Tuning a minibinder against a RelE/ParE family toxin

The target is a type II toxin-antitoxin system RelE/ParE family toxin from Chromatiaceae.

Target sequence: MCCAVFHYRLLFQINKASHTWPHEPSSLLHDAAETELDQAVAYYESCRQGLGIELADEVYRSVSLAMAFPEAGSPCSMNTRRLLVRRFPFGVIYRVKGQIVQVVAVSDLRRRPGYWCDRLM

Starting binder sequence: MSQEQKDQLAFPKLIFLLHVIGVYAGKINEIAALPPEERSPEDMELVRQIREEIRKIKRKLEKLKPKLGVNDERMKRYYQMALEVIEEIEEIFA

This is the structural model for those sequences.
């Protein structure tokens, strides 16, 4: 019962590390991350009908985990964290802005780590 | 992505957005339950951020509406529920 409430206190520590960003409204999925998800879905649908939908479900599950437990992901550069997507070679790259999670990339793990850094400017 | 592939994503995306709306509603309700004098500036900034995110979600739901199956009453019910919760969030600190 009280464990869910105390996740609010853990977000307090992450919030202290936040930086001033350009006056950009917060978004759960950055436009580039949403584009990456759409591209990945299209690729896996070309491999087998329904496989891209399975990928999308696993990505959404990882995003939901990041929202519930923002410290669950492994630390990355520029105050981001990474959660692995189950069954697929992807990661959800996210940051905590204030008390809101923002997904900055749906990353194919075969790409160079940190390619998303320009999205944090 | 083809239009047909985008239509295949409509139900998973609707369910995901409904979950996100529920999380935001919970956070706002926790703050609303506090006496006004106990609400910190950080609490009120969170309310502002959530209202902004809810506006974005509302626009995404509007784009999803034409893609929802006309023969699936469950999808229609979930869509309507999402709109009702959004309306409540928009009004609670209006």

Every structure and binding outcome here is a computed prediction, and none has been measured.

Round 1 applies L9W+R59K to the starting binder, our first reference. The variant's affinity probably sinks below the reference. In the reference, Leu9 on the binder's first helix rests against the target's Val41 and Ile53, while binder Arg59 has no stable contact. The variant cannot be placed reliably on the target, and either mutation could be responsible.

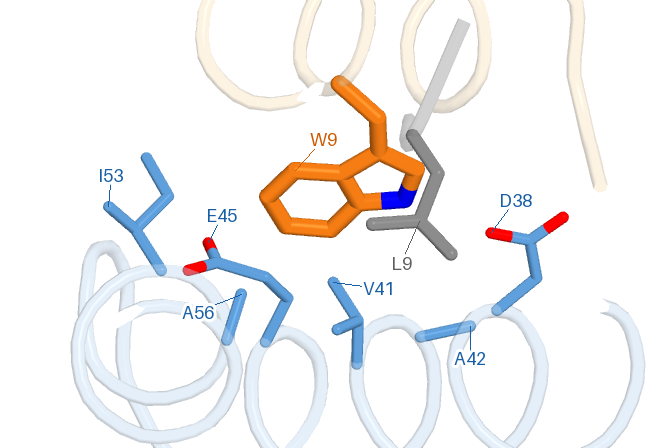
L9W near the target's Asp38, Val41 and Ile53, with the old side chain gray, the new one orange and target residues blue. In every panel, a dashed line is a polar contact in that particular model; the text follows the consensus of the predictions, so the two can differ.

In round 2, E42D+Q49M is predicted to leave binding about unchanged. On the binder's second helix, Met49 lies against the target's Ile100 as glutamine did, and the shorter Asp42 gives up a faint contact with the target's Gln99. The pose shifts, separating binder Met1 from target Asp38 and binder Tyr24 from target Met67. The starting design remains the reference.

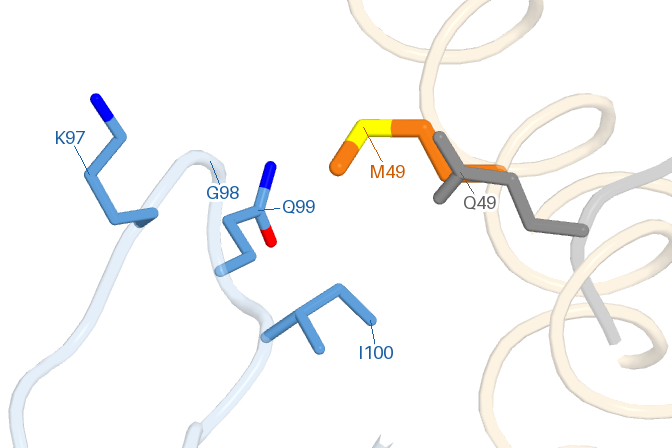
Q49M beside the target's Lys97, Gly98, Gln99 and Ile100.

Round 3 tests L9W alone, and the predicted affinity is lower. Again no dependable pose emerges, so this mutation is enough to unsettle the starting design. Tryptophan is much bulkier than leucine and may not fit against the target's Val41 and Ile53 as this binder sits.

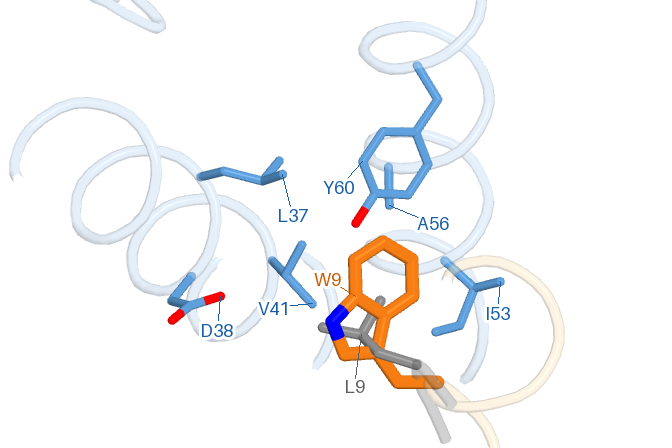
L9W laid onto the earlier design's pose, with the target's Leu37, Val41, Ile53 and Tyr60.

Round 4 brings K27D+Q49E, which lowers the computed affinity and leaves the pose uncertain. In the reference, binder Lys27 grazes the target's Gln99, and binder Gln49 touches the target's Ile100. Two new negative charges near the same spot might repel each other, but their effects cannot be separated.

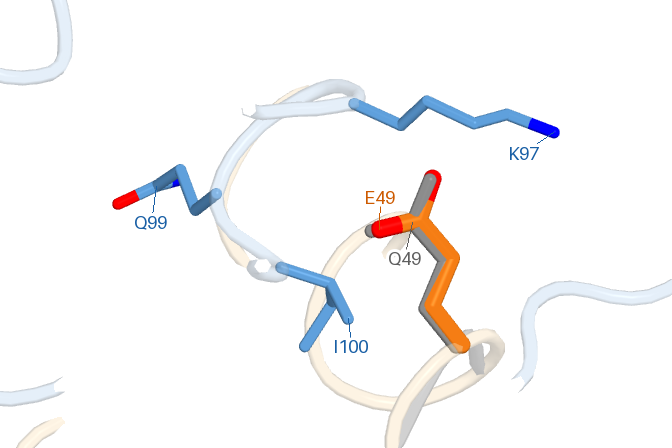
Q49E laid onto the earlier design's pose, near the target's Lys97, Gln99 and Ile100.

With M1L+K13P+D43E+L46F in round 5, the binder is expected to underperform the reference. Its Met1 had covered the target's Asp38, Val41 and Ala42, and its Leu46 had met Gln99 and Ile100. Binder Lys13 and Asp43 only brushed the target's Tyr60 and Tyr8, respectively. No convincing complex forms. A helix-breaking proline at position 13 is one suspect among these changes.

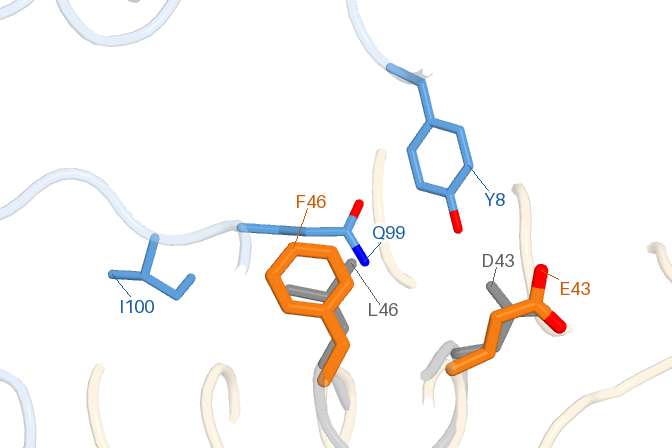
L46F and D43E laid onto the earlier design's pose, with the target's Tyr8, Gln99 and Ile100.

In round 6, the L68M variant's affinity probably stays level with the reference. The pose moves, but neither side chain at this binder loop position holds a contact with the target. The mutation is not kept.

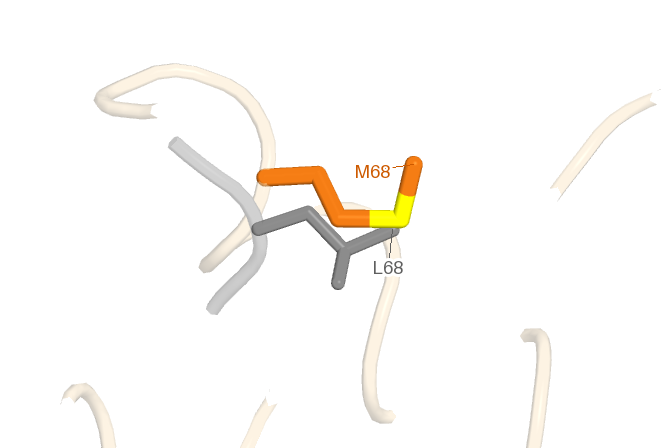
L68M, with no target residue close enough to draw.

Round 7's L46Q is predicted to make a poorer binder, with no reliable pose. Binder Leu46 had nestled against the target's Gln99 and Ile100. Glutamine is similar in size but polar, which suggests that this spot needs a nonpolar surface. The starting design is still the reference.

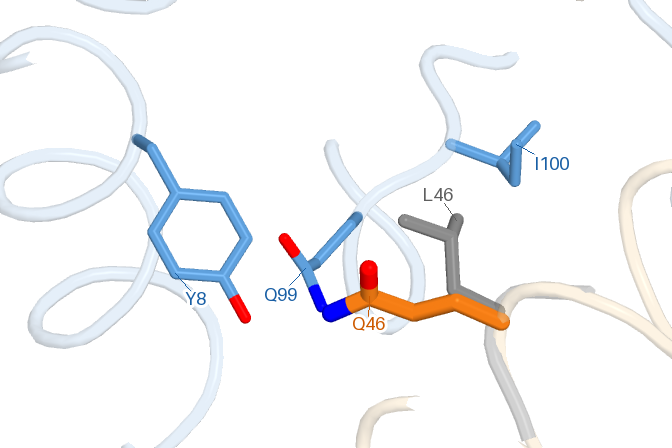
L46Q laid onto the earlier design's pose, beside the target's Tyr8, Gln99 and Ile100.

After L9W+Q49E+K56A+R59Y in round 8, the predicted affinity is far higher. The binder adopts a different pose, in which its Trp9 keeps the target's Val41 and Ile53, reaches Leu37, Ala56 and Tyr60, and hydrogen-bonds to Asp38. Tryptophan suits such a site because it offers both a broad nonpolar ring and a hydrogen-bond donor. Binder Glu49 lies along the target's Gly98, Gln99 and Ile100 and bonds to the Gln99 backbone. Binder Ala56 touches the target's Pro25, where lysine had only skimmed the loop, and binder Tyr59 makes no lasting contact.

L9W fared poorly alone, as did Q49E alongside K27D, so the gain seems to depend on the combination and its new pose. All four mutations enter the new reference.

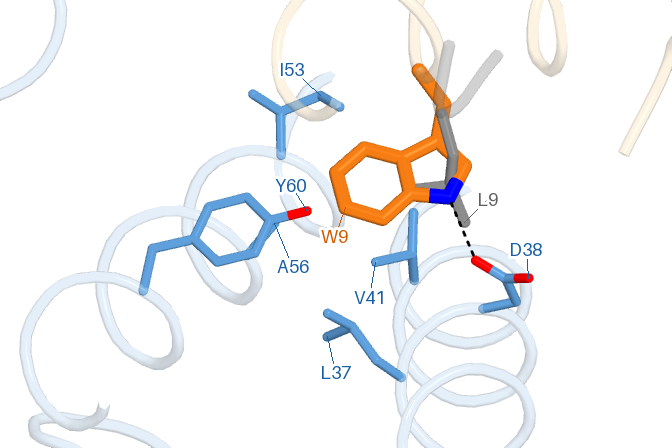
L9W with the old binder laid onto the new pose, among the target's Leu37, Asp38, Val41, Ile53, Ala56 and Tyr60.

Round 9 tries F11I+A56Y, and the computed affinity is neither raised nor lowered. Binder position 11 has no firm contact either way. In a shifted pose, binder Tyr56 trades the target's Pro25 for Trp21 and Ser27 and hydrogen-bonds to Asp31. The added contacts bring no net gain, and neither mutation is kept.

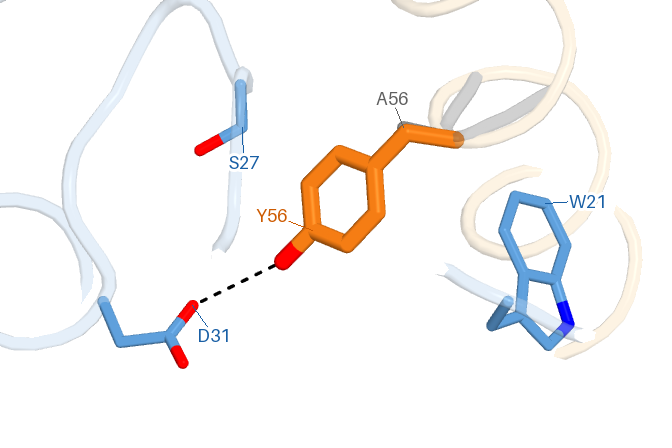
A56Y with the old binder laid onto the new pose, near the target's Trp21, Ser27 and Asp31.

In round 10, K13Q is expected to underperform the reference. Binder Lys13 forms a salt bridge with the target's Asp38, whereas neutral glutamine only grazes the target's Tyr60 as the pose shifts. Losing the charge pair is the likely cost, so lysine stays.

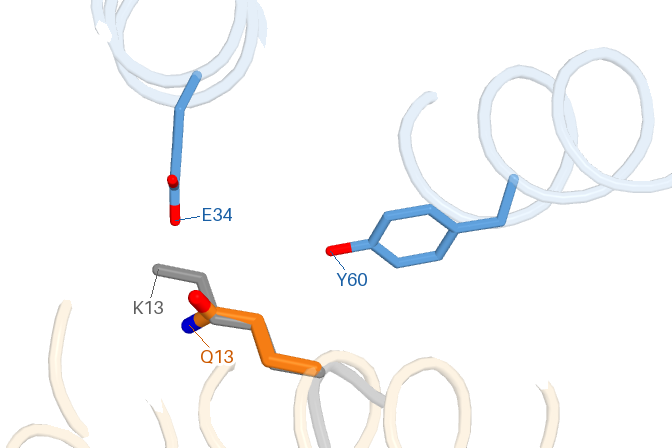
K13Q with the old binder laid onto the new pose, near the target's Glu34 and Tyr60.

Round 11's E52K+E53K probably drops affinity far below the reference, and the binder can no longer be placed with confidence. Its Glu52 had no stable contact, but its Glu53 touched the target's Ser27 and Ile100 and hydrogen-bonded to the Leu28 backbone. Lysine cannot accept a hydrogen bond from a backbone NH, making position 53 the likelier cause, although both charges are reversed together.

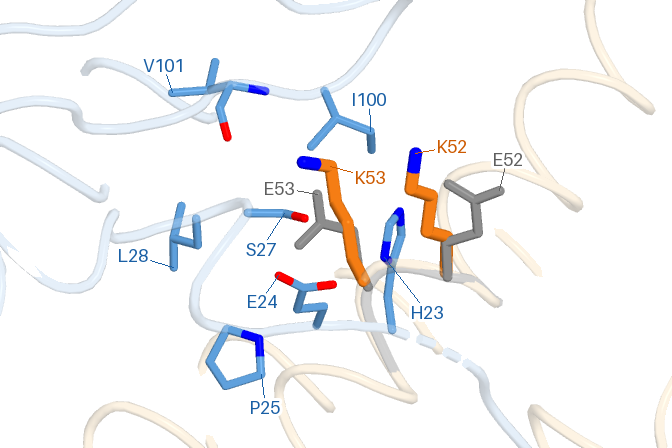
E53K and E52K laid onto the earlier design's pose, near the target's Glu24, Pro25, Ser27, Leu28 and Ile100.

In round 12, I15Q+V85L is predicted to give a better binder. Neither position, on the binder's first and third helices respectively, engages the target before or after. The pose shifts and binder Glu53 gains contact with the target's Ser26, but the contacts do not really explain the improvement. Both mutations join the reference.

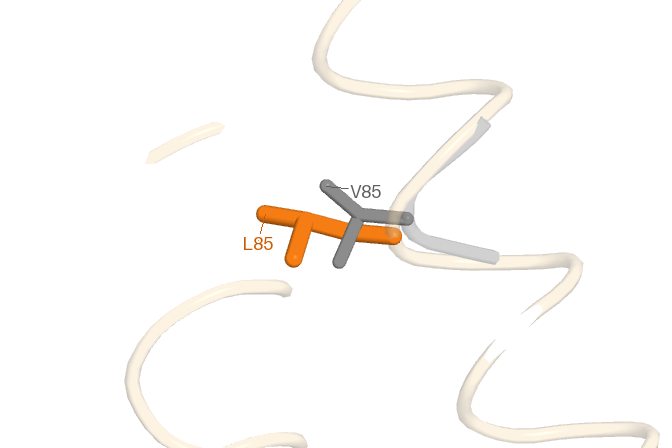
V85L with the old binder laid onto the new pose and no target residue close enough to draw.

After F16W+E53T+R55M+E87V in round 13, the modelled affinity is far lower. Binder Trp16 keeps phenylalanine's contacts with the target's Tyr60 and Val63 but exchanges Leu28 for Leu29 and Met67. The short Thr53 loses glutamate's hydrogen bonds to the target's Ser26 and the backbone of Ser27 and Leu28, retaining only a light touch on Leu28 and Ile100. Binder positions 55 and 87 make no firm contacts. The shifted pose adds a salt bridge from binder Lys60 to target Asp31, which evidently does not compensate. The lost hydrogen bonds are a plausible cause, though Trp16 may contribute.

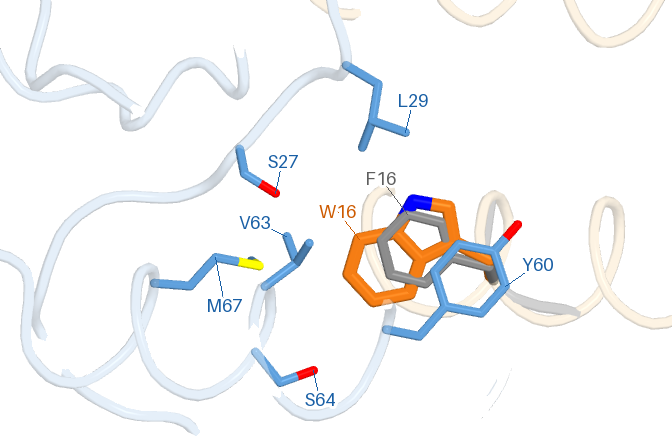
F16W with the old binder laid onto the new pose, among the target's Leu29, Tyr60, Val63 and Met67.

Round 14 introduces E53Y+A56R, which sharply lowers the predicted affinity and yields no trustworthy pose. Binder Ala56 had only brushed the target's Ser26 and Ser27. Two large side chains may crowd this loop, and tyrosine is unlikely to reproduce the hydrogen bonds of binder Glu53.

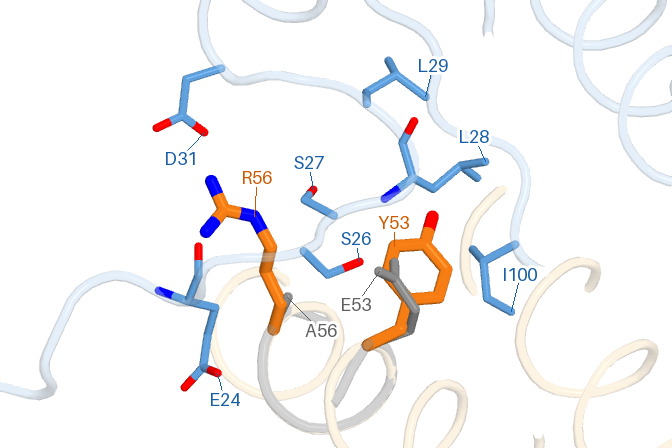
E53Y and A56R laid onto the earlier design's pose, beside the target's Ser26, Ser27, Leu28 and Asp31.

With W9E+F16Y+V20L+E49K in round 15, the binder is expected to fall far short of the reference, and its placement is unresolved. Glu9 puts a negative charge where tryptophan met the target's nonpolar patch and acidic Asp38. Lys49 removes the carboxylate that bonded to the target's Gln99 backbone. Tyr16 and Leu20 enlarge binder side chains that both lay against the target's Leu28. Any of these could contribute.

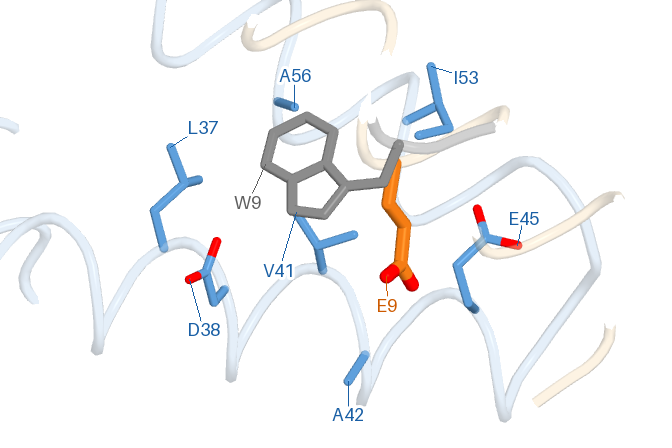
W9E laid onto the earlier design's pose, near the target's Leu37, Asp38, Val41 and Ile53.

In round 16, R51K probably leaves affinity level with the reference. This second-helix binder position keeps its charge and still has no regular partner on the target. The pose shifts and binder Glu53 loses its packing against the target's Ser26, at no evident cost. The round 12 design remains the reference.

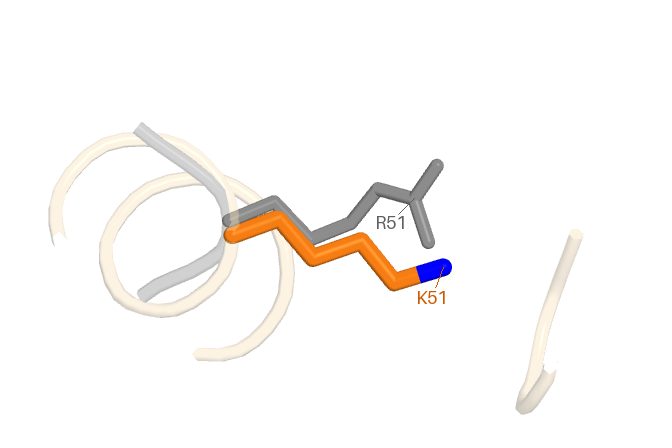
R51K, with no target residue near enough to show.

Round 17's P12V is predicted to make a far better binder. Binder Pro12 touched the target's Ile53, and valine keeps that contact while adding Tyr60. Nearby, binder Gln5 gains a hydrogen bond to the target's Glu45 and a contact with its Gln49, and binder Gln8 settles against Ile53. Proline lacks the backbone NH that a helix relies on, so valine may help the first helix seat properly as well as adding nonpolar contact. This variant becomes the reference.

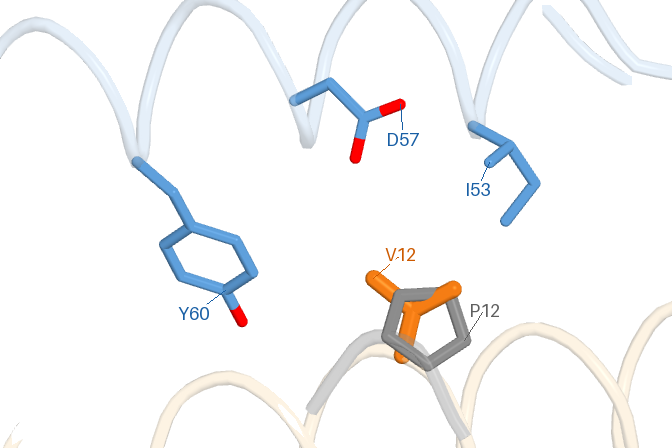
P12V beside the target's Ile53, Asp57 and Tyr60.

After E52I in round 18, the computed affinity is about the same. Binder Glu52 lightly touched the target's Pro25, and isoleucine leans on Ser26 instead. Nonpolar bulk seems to offer little beside this small polar residue, and the mutation is not kept.

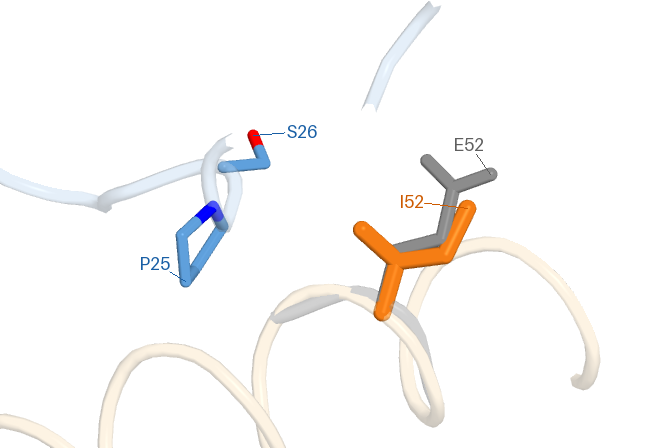
E52I next to the target's Pro25 and Ser26.

The best design is the round 17 variant, carrying L9W+P12V+I15Q+Q49E+K56A+R59Y+V85L. It is predicted to bind far better than the start, and its interface is modelled with confidence.

Final binder sequence: MSQEQKDQWAFVKLQFLLHVIGVYAGKINEIAALPPEERSPEDMELVREIREEIRAIKYKLEKLKPKLGVNDERMKRYYQMALELIEEIEEIFA

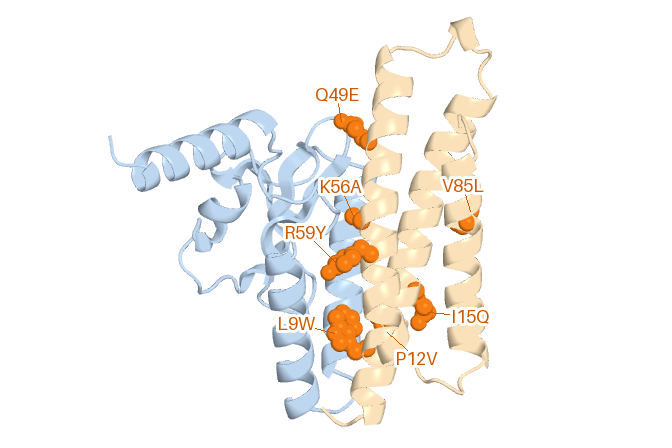
The final complex, with the target pale blue, the binder pale orange and side chains that differ from the start shown as orange spheres.

For this target, the predictions favor a first binder helix with a largely nonpolar face. Trp9 covers the patch around the target's Val41, Ile53 and Tyr60 while bonding to Asp38, though it helped only in combination. Val12 extends that cover, and Phe16, Val20, Val23 and Tyr24 continue it across the target's Leu28, Val63 and Met67. Positive charge at binder position 13 pairs with the target's Asp38, and binder Gln5 bonds to its Glu45.

On the second helix, the predictions favor nonpolar Leu46 by the target's Gln99, and glutamates at 49 and 53 that bond to the target backbone at Gln99 and Leu28. Binder Lys60 pairs with the target's Glu34, although that position was never varied. Every variant that replaced Glu53 fared far worse, always with other mutations present, so it is safest kept. The predictions argue against proline at binder position 12, glutamine at 13 or 46, and charge reversal at 49 or 53, the last seen only in combinations. Variants with extra contacts at positions 52 or 56 show no predicted gain.